# Reading an antibody interface with ferrous iron transport protein A

The starting design is an antibody Fv, made of a heavy-chain (HC) and a light-chain (LC) variable domain. It has no reliably modelled position on its target, ferrous iron transport protein A from Bacillota. Every structure and binding effect described here is computed, not measured.

Target: MPLTMVNVGEVNKIRKIGGNEETRRFLENLGFVAGSEVTVLSTIGGNVIVNIKDSRIAINQDMARHIMV

Starting design: VH: QVQLVQSGAEVKKPGASVKVSCRASGYFSISGALSWVRQAPGQGLEWMGWITQALGLTDYSQKLQGRVTMTTDTSTNTVYMELRTLQSDDTAVYYCAREGSASGDGGGNYSTAVWGQGTTVTVSS VL: DVVMTQSPLSLPVTLGQPASISCRSSQSGDKLNIYRYLNWFQQGPGQSPRRLIYKISNRASGVPDRFSGSGSGTDFTLKISRVEAEDVGVYYCMQWLLLIETFGGGTKVEIK

In silico complex, binder last:
Amino acid sequence: MPLTMVNVGEVNKIRKIGGNEETRRFLENLGFVAGSEVTVLSTIGGNVIVNIKDSRIAINQDMARHIMV
Amino acid sequence: QVQLVQSGAEVKKPGASVKVSCRASGYFSISGALSWVRQAPGQGLEWMGWITQALGLTDYSQKLQGRVTMTTDTSTNTVYMELRTLQSDDTAVYYCAREGSASGDGGGNYSTAVWGQGTTVTVSS
Amino acid sequence: DVVMTQSPLSLPVTLGQPASISCRSSQSGDKLNIYRYLNWFQQGPGQSPRRLIYKISNRASGVPDRFSGSGSGTDFTLKISRVEAEDVGVYYCMQWLLLIETFGGGTKVEIK
Repeated sequence: MPLTMVNVGEVNKIRKIGGNEETRRFLENLGFVAGSEVTVLSTIGGNVIVNIKDSRIAINQDMARHIMV
Repeated sequence: QVQLVQSGAEVKKPGASVKVSCRASGYFSISGALSWVRQAPGQGLEWMGWITQALGLTDYSQKLQGRVTMTTDTSTNTVYMELRTLQSDDTAVYYCAREGSASGDGGGNYSTAVWGQGTTVTVSS
Repeated sequence: DVVMTQSPLSLPVTLGQPASISCRSSQSGDKLNIYRYLNWFQQGPGQSPRRLIYKISNRASGVPDRFSGSGSGTDFTLKISRVEAEDVGVYYCMQWLLLIETFGGGTKVEIK
């Protein structure tokens, strides 16, 4: 399911990154790769704040939809 | 590597405001979060709040809610913390701190905290 | 609100001897399934803090292996296997629960 549908505070494992090549490269450069753990910490105004690779990162909902868990 | 450079020391009267800057250098693209932490003389560390540098999303400690505003200027990689209605117990060293950066290659991951040098704010009545 | 309690508050140690600092979280056990970290920070005299340990037991980059963290649930420990002169300072635990950061009161380590 997309990262936008998970529960806040729940640890998930990334299954794949969707979207076009530009989107995949952008997300992979931030650490969103298959097999990595990701946790949604908050959702604010269409943005998703996550923990990924021990860093807190904010991405917009359009980007978060491409992260499949 | 990221270095955090803060603005200089300030002396304020009660009731005034202070705005402290924190500029990141090293990497130009910063999508991580930055915390503000203060330390009164002889006291421990107190978390003030958190800002995402790229999107400017914030969360403030309940104690300071309503008196603190954090903002970001992505063109200069600078975050600002403004504390209003200063009182003598706001006298402290104010730090900005950032967690480590994520690697772009999918295999690297850095978990290093970087702290600014601190900004002394003195509120004298 | 969560309170992080450190002990001891002051820890005089002999060079080359081990040191141990404990940290206890007041967070209830039923919230242990919510994402949280337990971190340790070191602050030397007149210096900014630096992170030593993240996620209970992982050493941050550049931290010597004489530092180790352990614990689970609400009880956590920082150990220094052999104290060196540069280890003096104040040590803070910090719980990160989702977005909220809560520091302990600190433990001052001194060479006696």

Residues are numbered sequentially along each chain, not by an antibody scheme, and binder residues carry HC or LC. Each step is compared with the baseline, the best design up to that point.

## 1. HC I30→N

HC I30 lies in CDR-H1 and has no assignable contacts while the pose is uncertain. What happens when a polar amide replaces this hydrophobic side chain?

Result: The variant is expected to be a weaker binder. Its placement remains unresolved, so no contact explains the loss, and I30 stays.

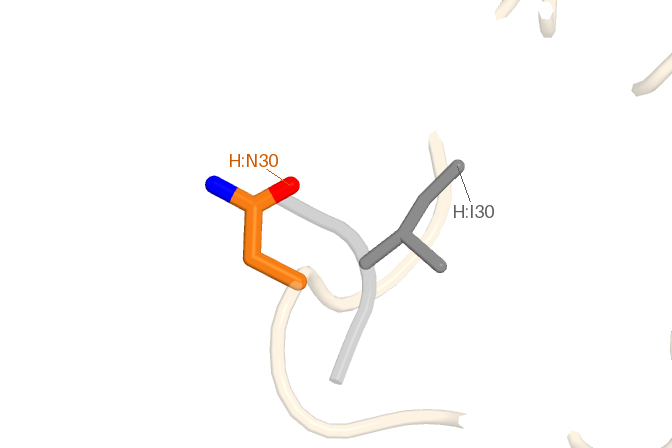
HC I30→N, with the old side chain gray and the new one orange; target residues, blue in these close-ups, are too distant to appear here. These views use one predicted model apiece and draw its polar contacts as dashes; a bond that most other predictions lack is treated as absent in the text.

## 2. HC G32→D

HC G32, in the same loop, also has no known partner. How does the design fare with an acidic side chain here?

Result: The swap is computed to be unfavorable and is dropped. There is still no dependable pose. The loop may need glycine's flexibility, but that is a guess.

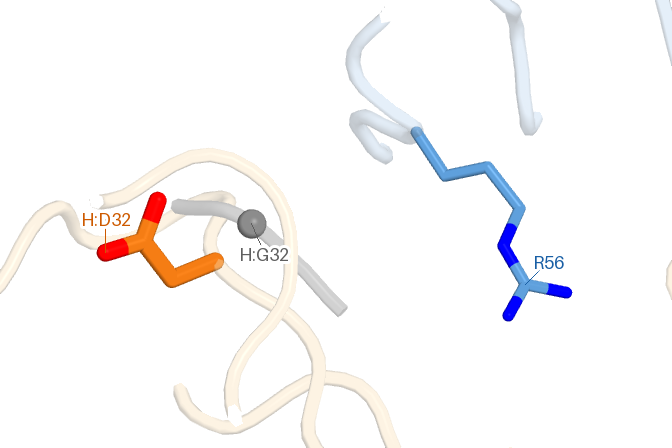
HC G32→D beside target R56.

## 3. HC A113→H

HC A113 sits near the end of CDR-H3, with no contacts that can be trusted. What does a larger, polar ring do here?

Result: Histidine is predicted to stabilize the complex and joins the baseline. The Fv now takes a defined position, although HC H113 only grazes target R56. So slight a contact hardly explains the gain, and an effect on loop shape is possible.

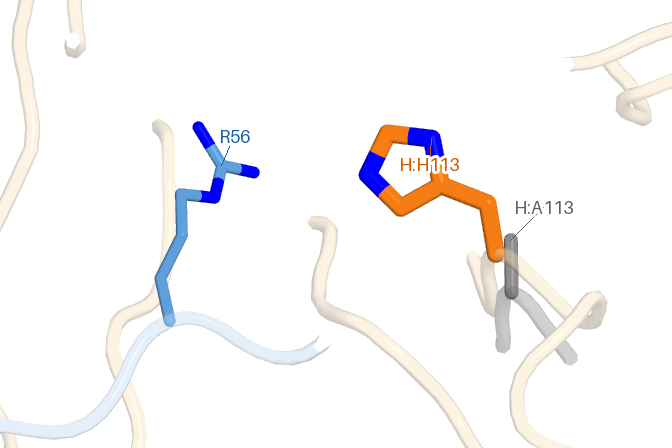
HC A113→H beside target R56.

## 4. HC S31→N

In the baseline, HC S31 of CDR-H1 rests against target L30 and forms a backbone-to-backbone hydrogen bond with target A58. How does asparagine compare?

Result: This variant is predicted to bind more weakly, and its pose becomes uncertain. The bulkier side chain may crowd a spot where two backbones must approach closely. Serine is kept.

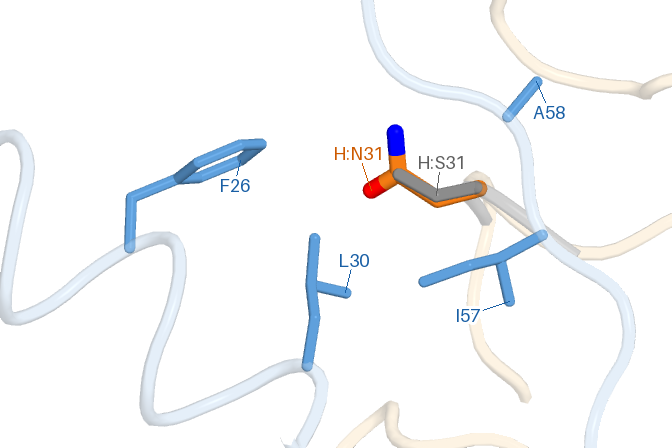
HC S31→N among target F26, L30, I57 and A58.

## 5. LC Y54→D

The framework residue LC Y54 leans on target D54, in a loop. What follows from trading its ring for a short acid?

Result: The swap is predicted to diminish binding sharply and is discarded. The Fv no longer has a clear placement. Probably the ring's packing is lost and the two negative charges repel.

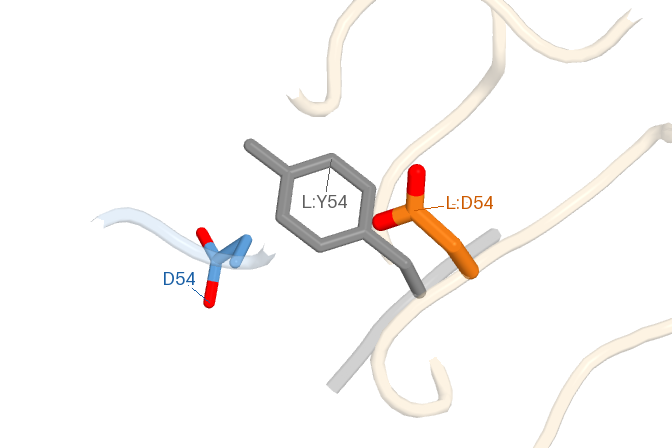
LC Y54→D beside target D54.

## 6. LC N33→T and LC Y54→E

LC N33, in CDR-L1, makes no consistent contact at this stage, while LC Y54 lies against target D54. What do threonine and the longer acid do together?

Result: The pair is expected to make a much weaker binder, again without a settled pose, and neither swap is kept. Their effects cannot be separated, but the outcome fits step 5, which also puts an acid in place of this tyrosine.

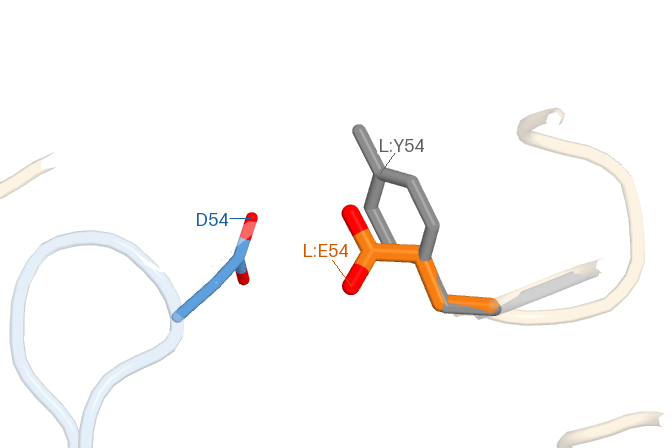
LC Y54→E beside target D54, with the variant laid onto the earlier pose.

## 7. HC A33→L

HC A33, in CDR-H1, touches target R56 and shares a backbone hydrogen bond with it. What is the effect of a bigger hydrophobic side chain?

Result: Leucine is predicted to boost binding greatly and is carried forward. It keeps the packing against R56, though the backbone bond is not seen in this model. HC Y110 gains contact with target S55, and LC L99 loses its contact with R56. Leucine probably fills space along the arginine's nonpolar stem better than alanine can.

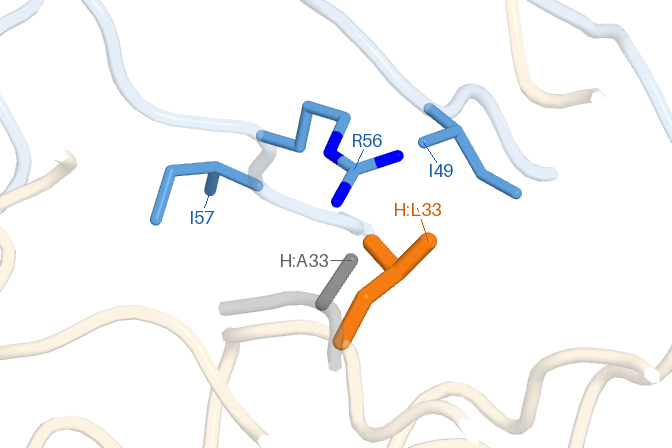
HC A33→L among target I49, R56 and I57.

## 8. LC L99→Y

LC L99, in CDR-L3, nestles against target L41 and I49, two hydrophobic strand residues. How does tyrosine do in its place?

Result: The change is computed to be strongly unfavorable, so leucine stays. Tyrosine meets target S42 instead, and the pose shifts. HC T52, L57 and Y110 lose their contacts with target I49, I44 and S55, respectively. The larger, more polar side chain appears not to fit this patch.

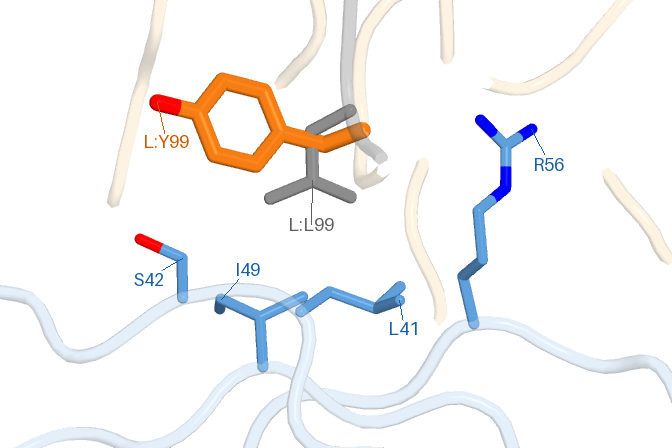
LC L99→Y among target L41, S42, I49 and R56.

## 9. HC N109→Y and LC L32→K

Neither HC N109 in CDR-H3 nor LC L32 in CDR-L1 holds a lasting contact with the target. What comes of adding a ring to one loop and a positive charge to the other?

Result: The design is predicted to bind more tightly, and both swaps enter the baseline. Neither new residue engages the target consistently, and HC Y110 loses its contact with target S55. The contacts do not explain the gain, and neither swap can be credited alone.

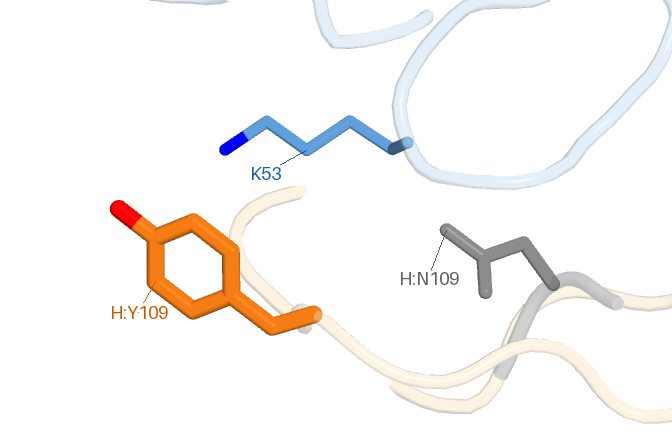
HC N109→Y near target K53, with the old binder laid onto the new pose.

## 10. HC T52→I

HC T52, in CDR-H2, sits against target I49 and A58. How does isoleucine compare between these nonpolar neighbors?

Result: The swap is predicted to destabilize the complex and is dropped. Isoleucine keeps both contacts. Elsewhere HC L57 reaches target I49, the HC G100 backbone hydrogen-bonds to target S55, and LC K55 forms a salt bridge with target E37, while HC E99 loses its packing against S55. The added contacts leave the loss unexplained, though threonine's size or hydroxyl may matter.

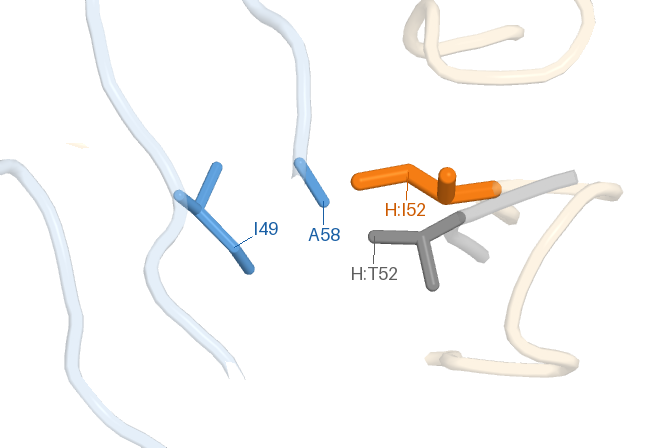
HC T52→I beside target I49 and A58.

## 11. LC K31→Y

LC K31, in CDR-L1, has no regular partner on the target. What does an aromatic side chain change?

Result: A weaker binder is expected, and lysine remains. The tyrosine finds no partner either, although HC Y109 now touches target K53. The contacts offer no clear reason for the decline.

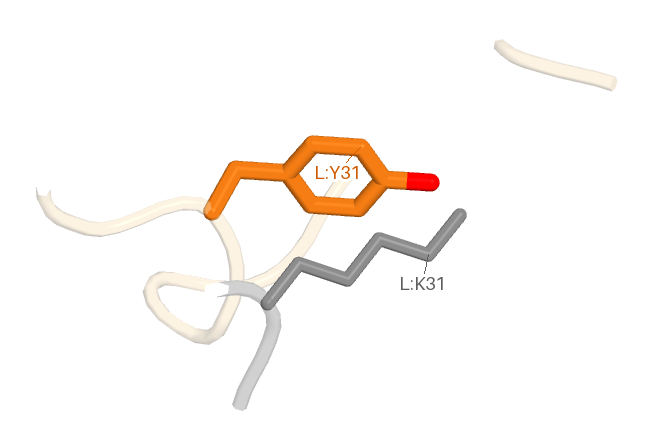
LC K31→Y, with no target residue close enough to be drawn.

## 12. LC Y37→I

LC Y37, in CDR-L1, both lies against target D54 and hydrogen-bonds to it. What happens with isoleucine?

Result: The swap is predicted to diminish binding, so tyrosine is retained. Isoleucine only brushes target N51. Shorter and lacking a hydroxyl, it gives up both interactions with D54, which likely accounts for the loss.

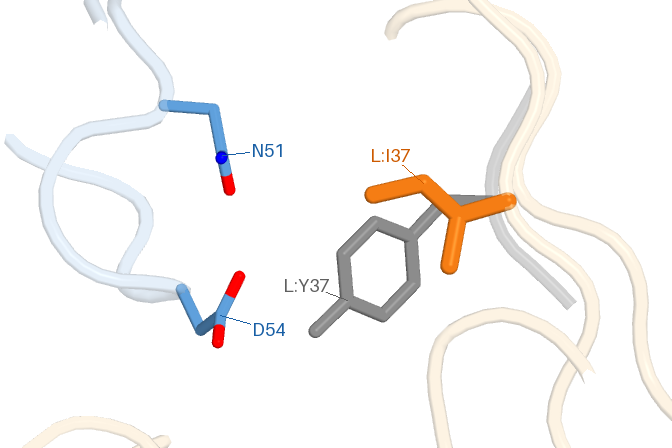
LC Y37→I near target N51 and D54.

## 13. LC L99→R

LC L99 still covers target L41 and I49. How does a long, flexible, charged side chain fare there?

Result: Arginine is predicted to destabilize the complex severely and is not kept. It hydrogen-bonds to target S42 and touches S42, I44 and I49, but leaves L41. LC Y37 gains contact with target R56, LC W96 with I49, and LC Y54 a hydrogen bond to D54. Meanwhile HC T52 loses target I49, and LC Y35 loses both its packing and its hydrogen bond with N51. As in step 8, a larger, more polar residue seems to disturb a fit that suits leucine.

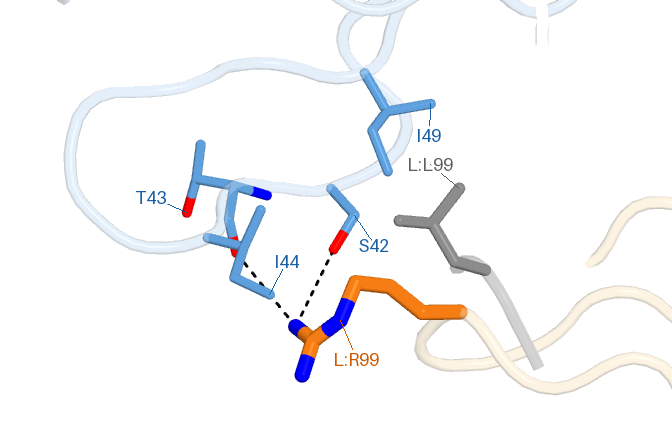
LC L99→R among target S42, T43, I44 and I49, with the old binder laid onto the new pose.

## 14. HC G106→S

HC G106 belongs to a glycine-rich stretch of CDR-H3 and makes no persistent target contact. What does a small polar side chain do?

Result: Predicted binding is essentially unchanged, and the baseline keeps glycine. Serine also stays clear of the target, which may be why it matters so little.

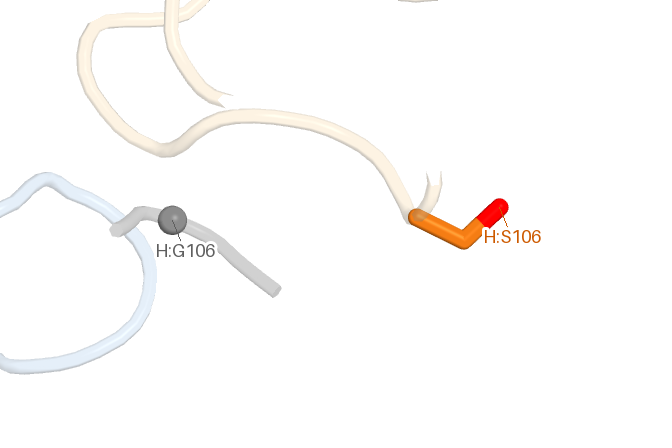
HC G106→S, with the old binder laid onto the new pose and no target residue near enough to show.

## 15. HC Y109→W and HC S111→L

HC Y109 and S111, both in CDR-H3, lack stable contacts with the target. What is the effect of making both larger and more hydrophobic?

Result: The pair is computed to be about neutral and is not adopted. HC W109 reaches target L30, G31 and K53, and HC L111 meets D54, but LC Y35 loses its hydrogen bond to N51. These gains and losses may cancel.

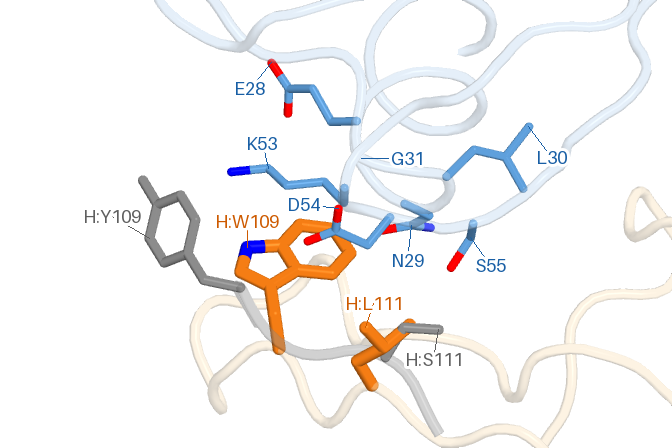
HC Y109→W and HC S111→L near target L30, G31, K53 and D54, with the old binder laid onto the new pose.

## The final design and what the target wants

The best design is the one from step 9, carrying HC A33→L, HC N109→Y, HC A113→H and LC L32→K. It is expected to be a much stronger binder than the start, and its interface is modelled with confidence.

Final design: VH: QVQLVQSGAEVKKPGASVKVSCRASGYFSISGLLSWVRQAPGQGLEWMGWITQALGLTDYSQKLQGRVTMTTDTSTNTVYMELRTLQSDDTAVYYCAREGSASGDGGGYYSTHVWGQGTTVTVSS VL: DVVMTQSPLSLPVTLGQPASISCRSSQSGDKKNIYRYLNWFQQGPGQSPRRLIYKISNRASGVPDRFSGSGSGTDFTLKISRVEAEDVGVYYCMQWLLLIETFGGGTKVEIK

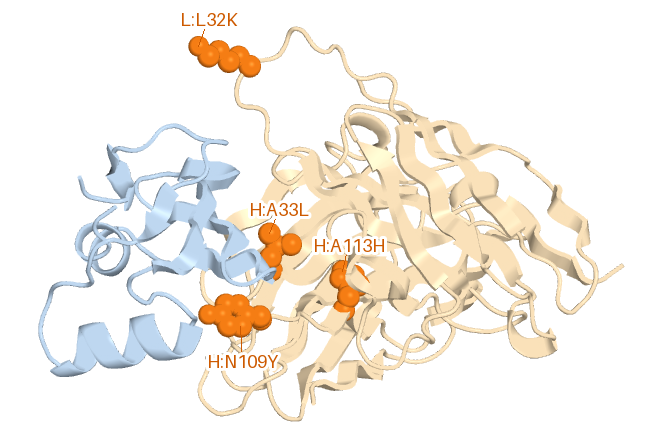
The final complex, with the target pale blue, the binder pale orange and the side chains that differ from the start as orange spheres.

The predictions favor a binder that surrounds target R56. In the final model, HC L33 and LC W96 lie against it, HC E99 and LC E101 form salt bridges with it, and HC L33 and E99 hydrogen-bond to its backbone. Nearby, a small serine at HC 31 suits the backbone pairing with target A58.

The target's strands call for well-fitted, mostly nonpolar cover. LC L98 and L99 meet L41, while LC L99, HC W50 and HC T52 meet I49. HC L55 and L57 extend the cover to I44, N47, A58 and I59. At the polar sites, tyrosines LC Y37 and Y54 flank target D54, LC Y35 hydrogen-bonds to N51, and LC N33 to E10.

The predictions disfavor acids at LC 54, isoleucine at LC 37 or HC 52, asparagine at HC 31, and large polar residues at LC 99. They favor preserving the fit around target R56, D54, L41 and I49 over simply adding contacts.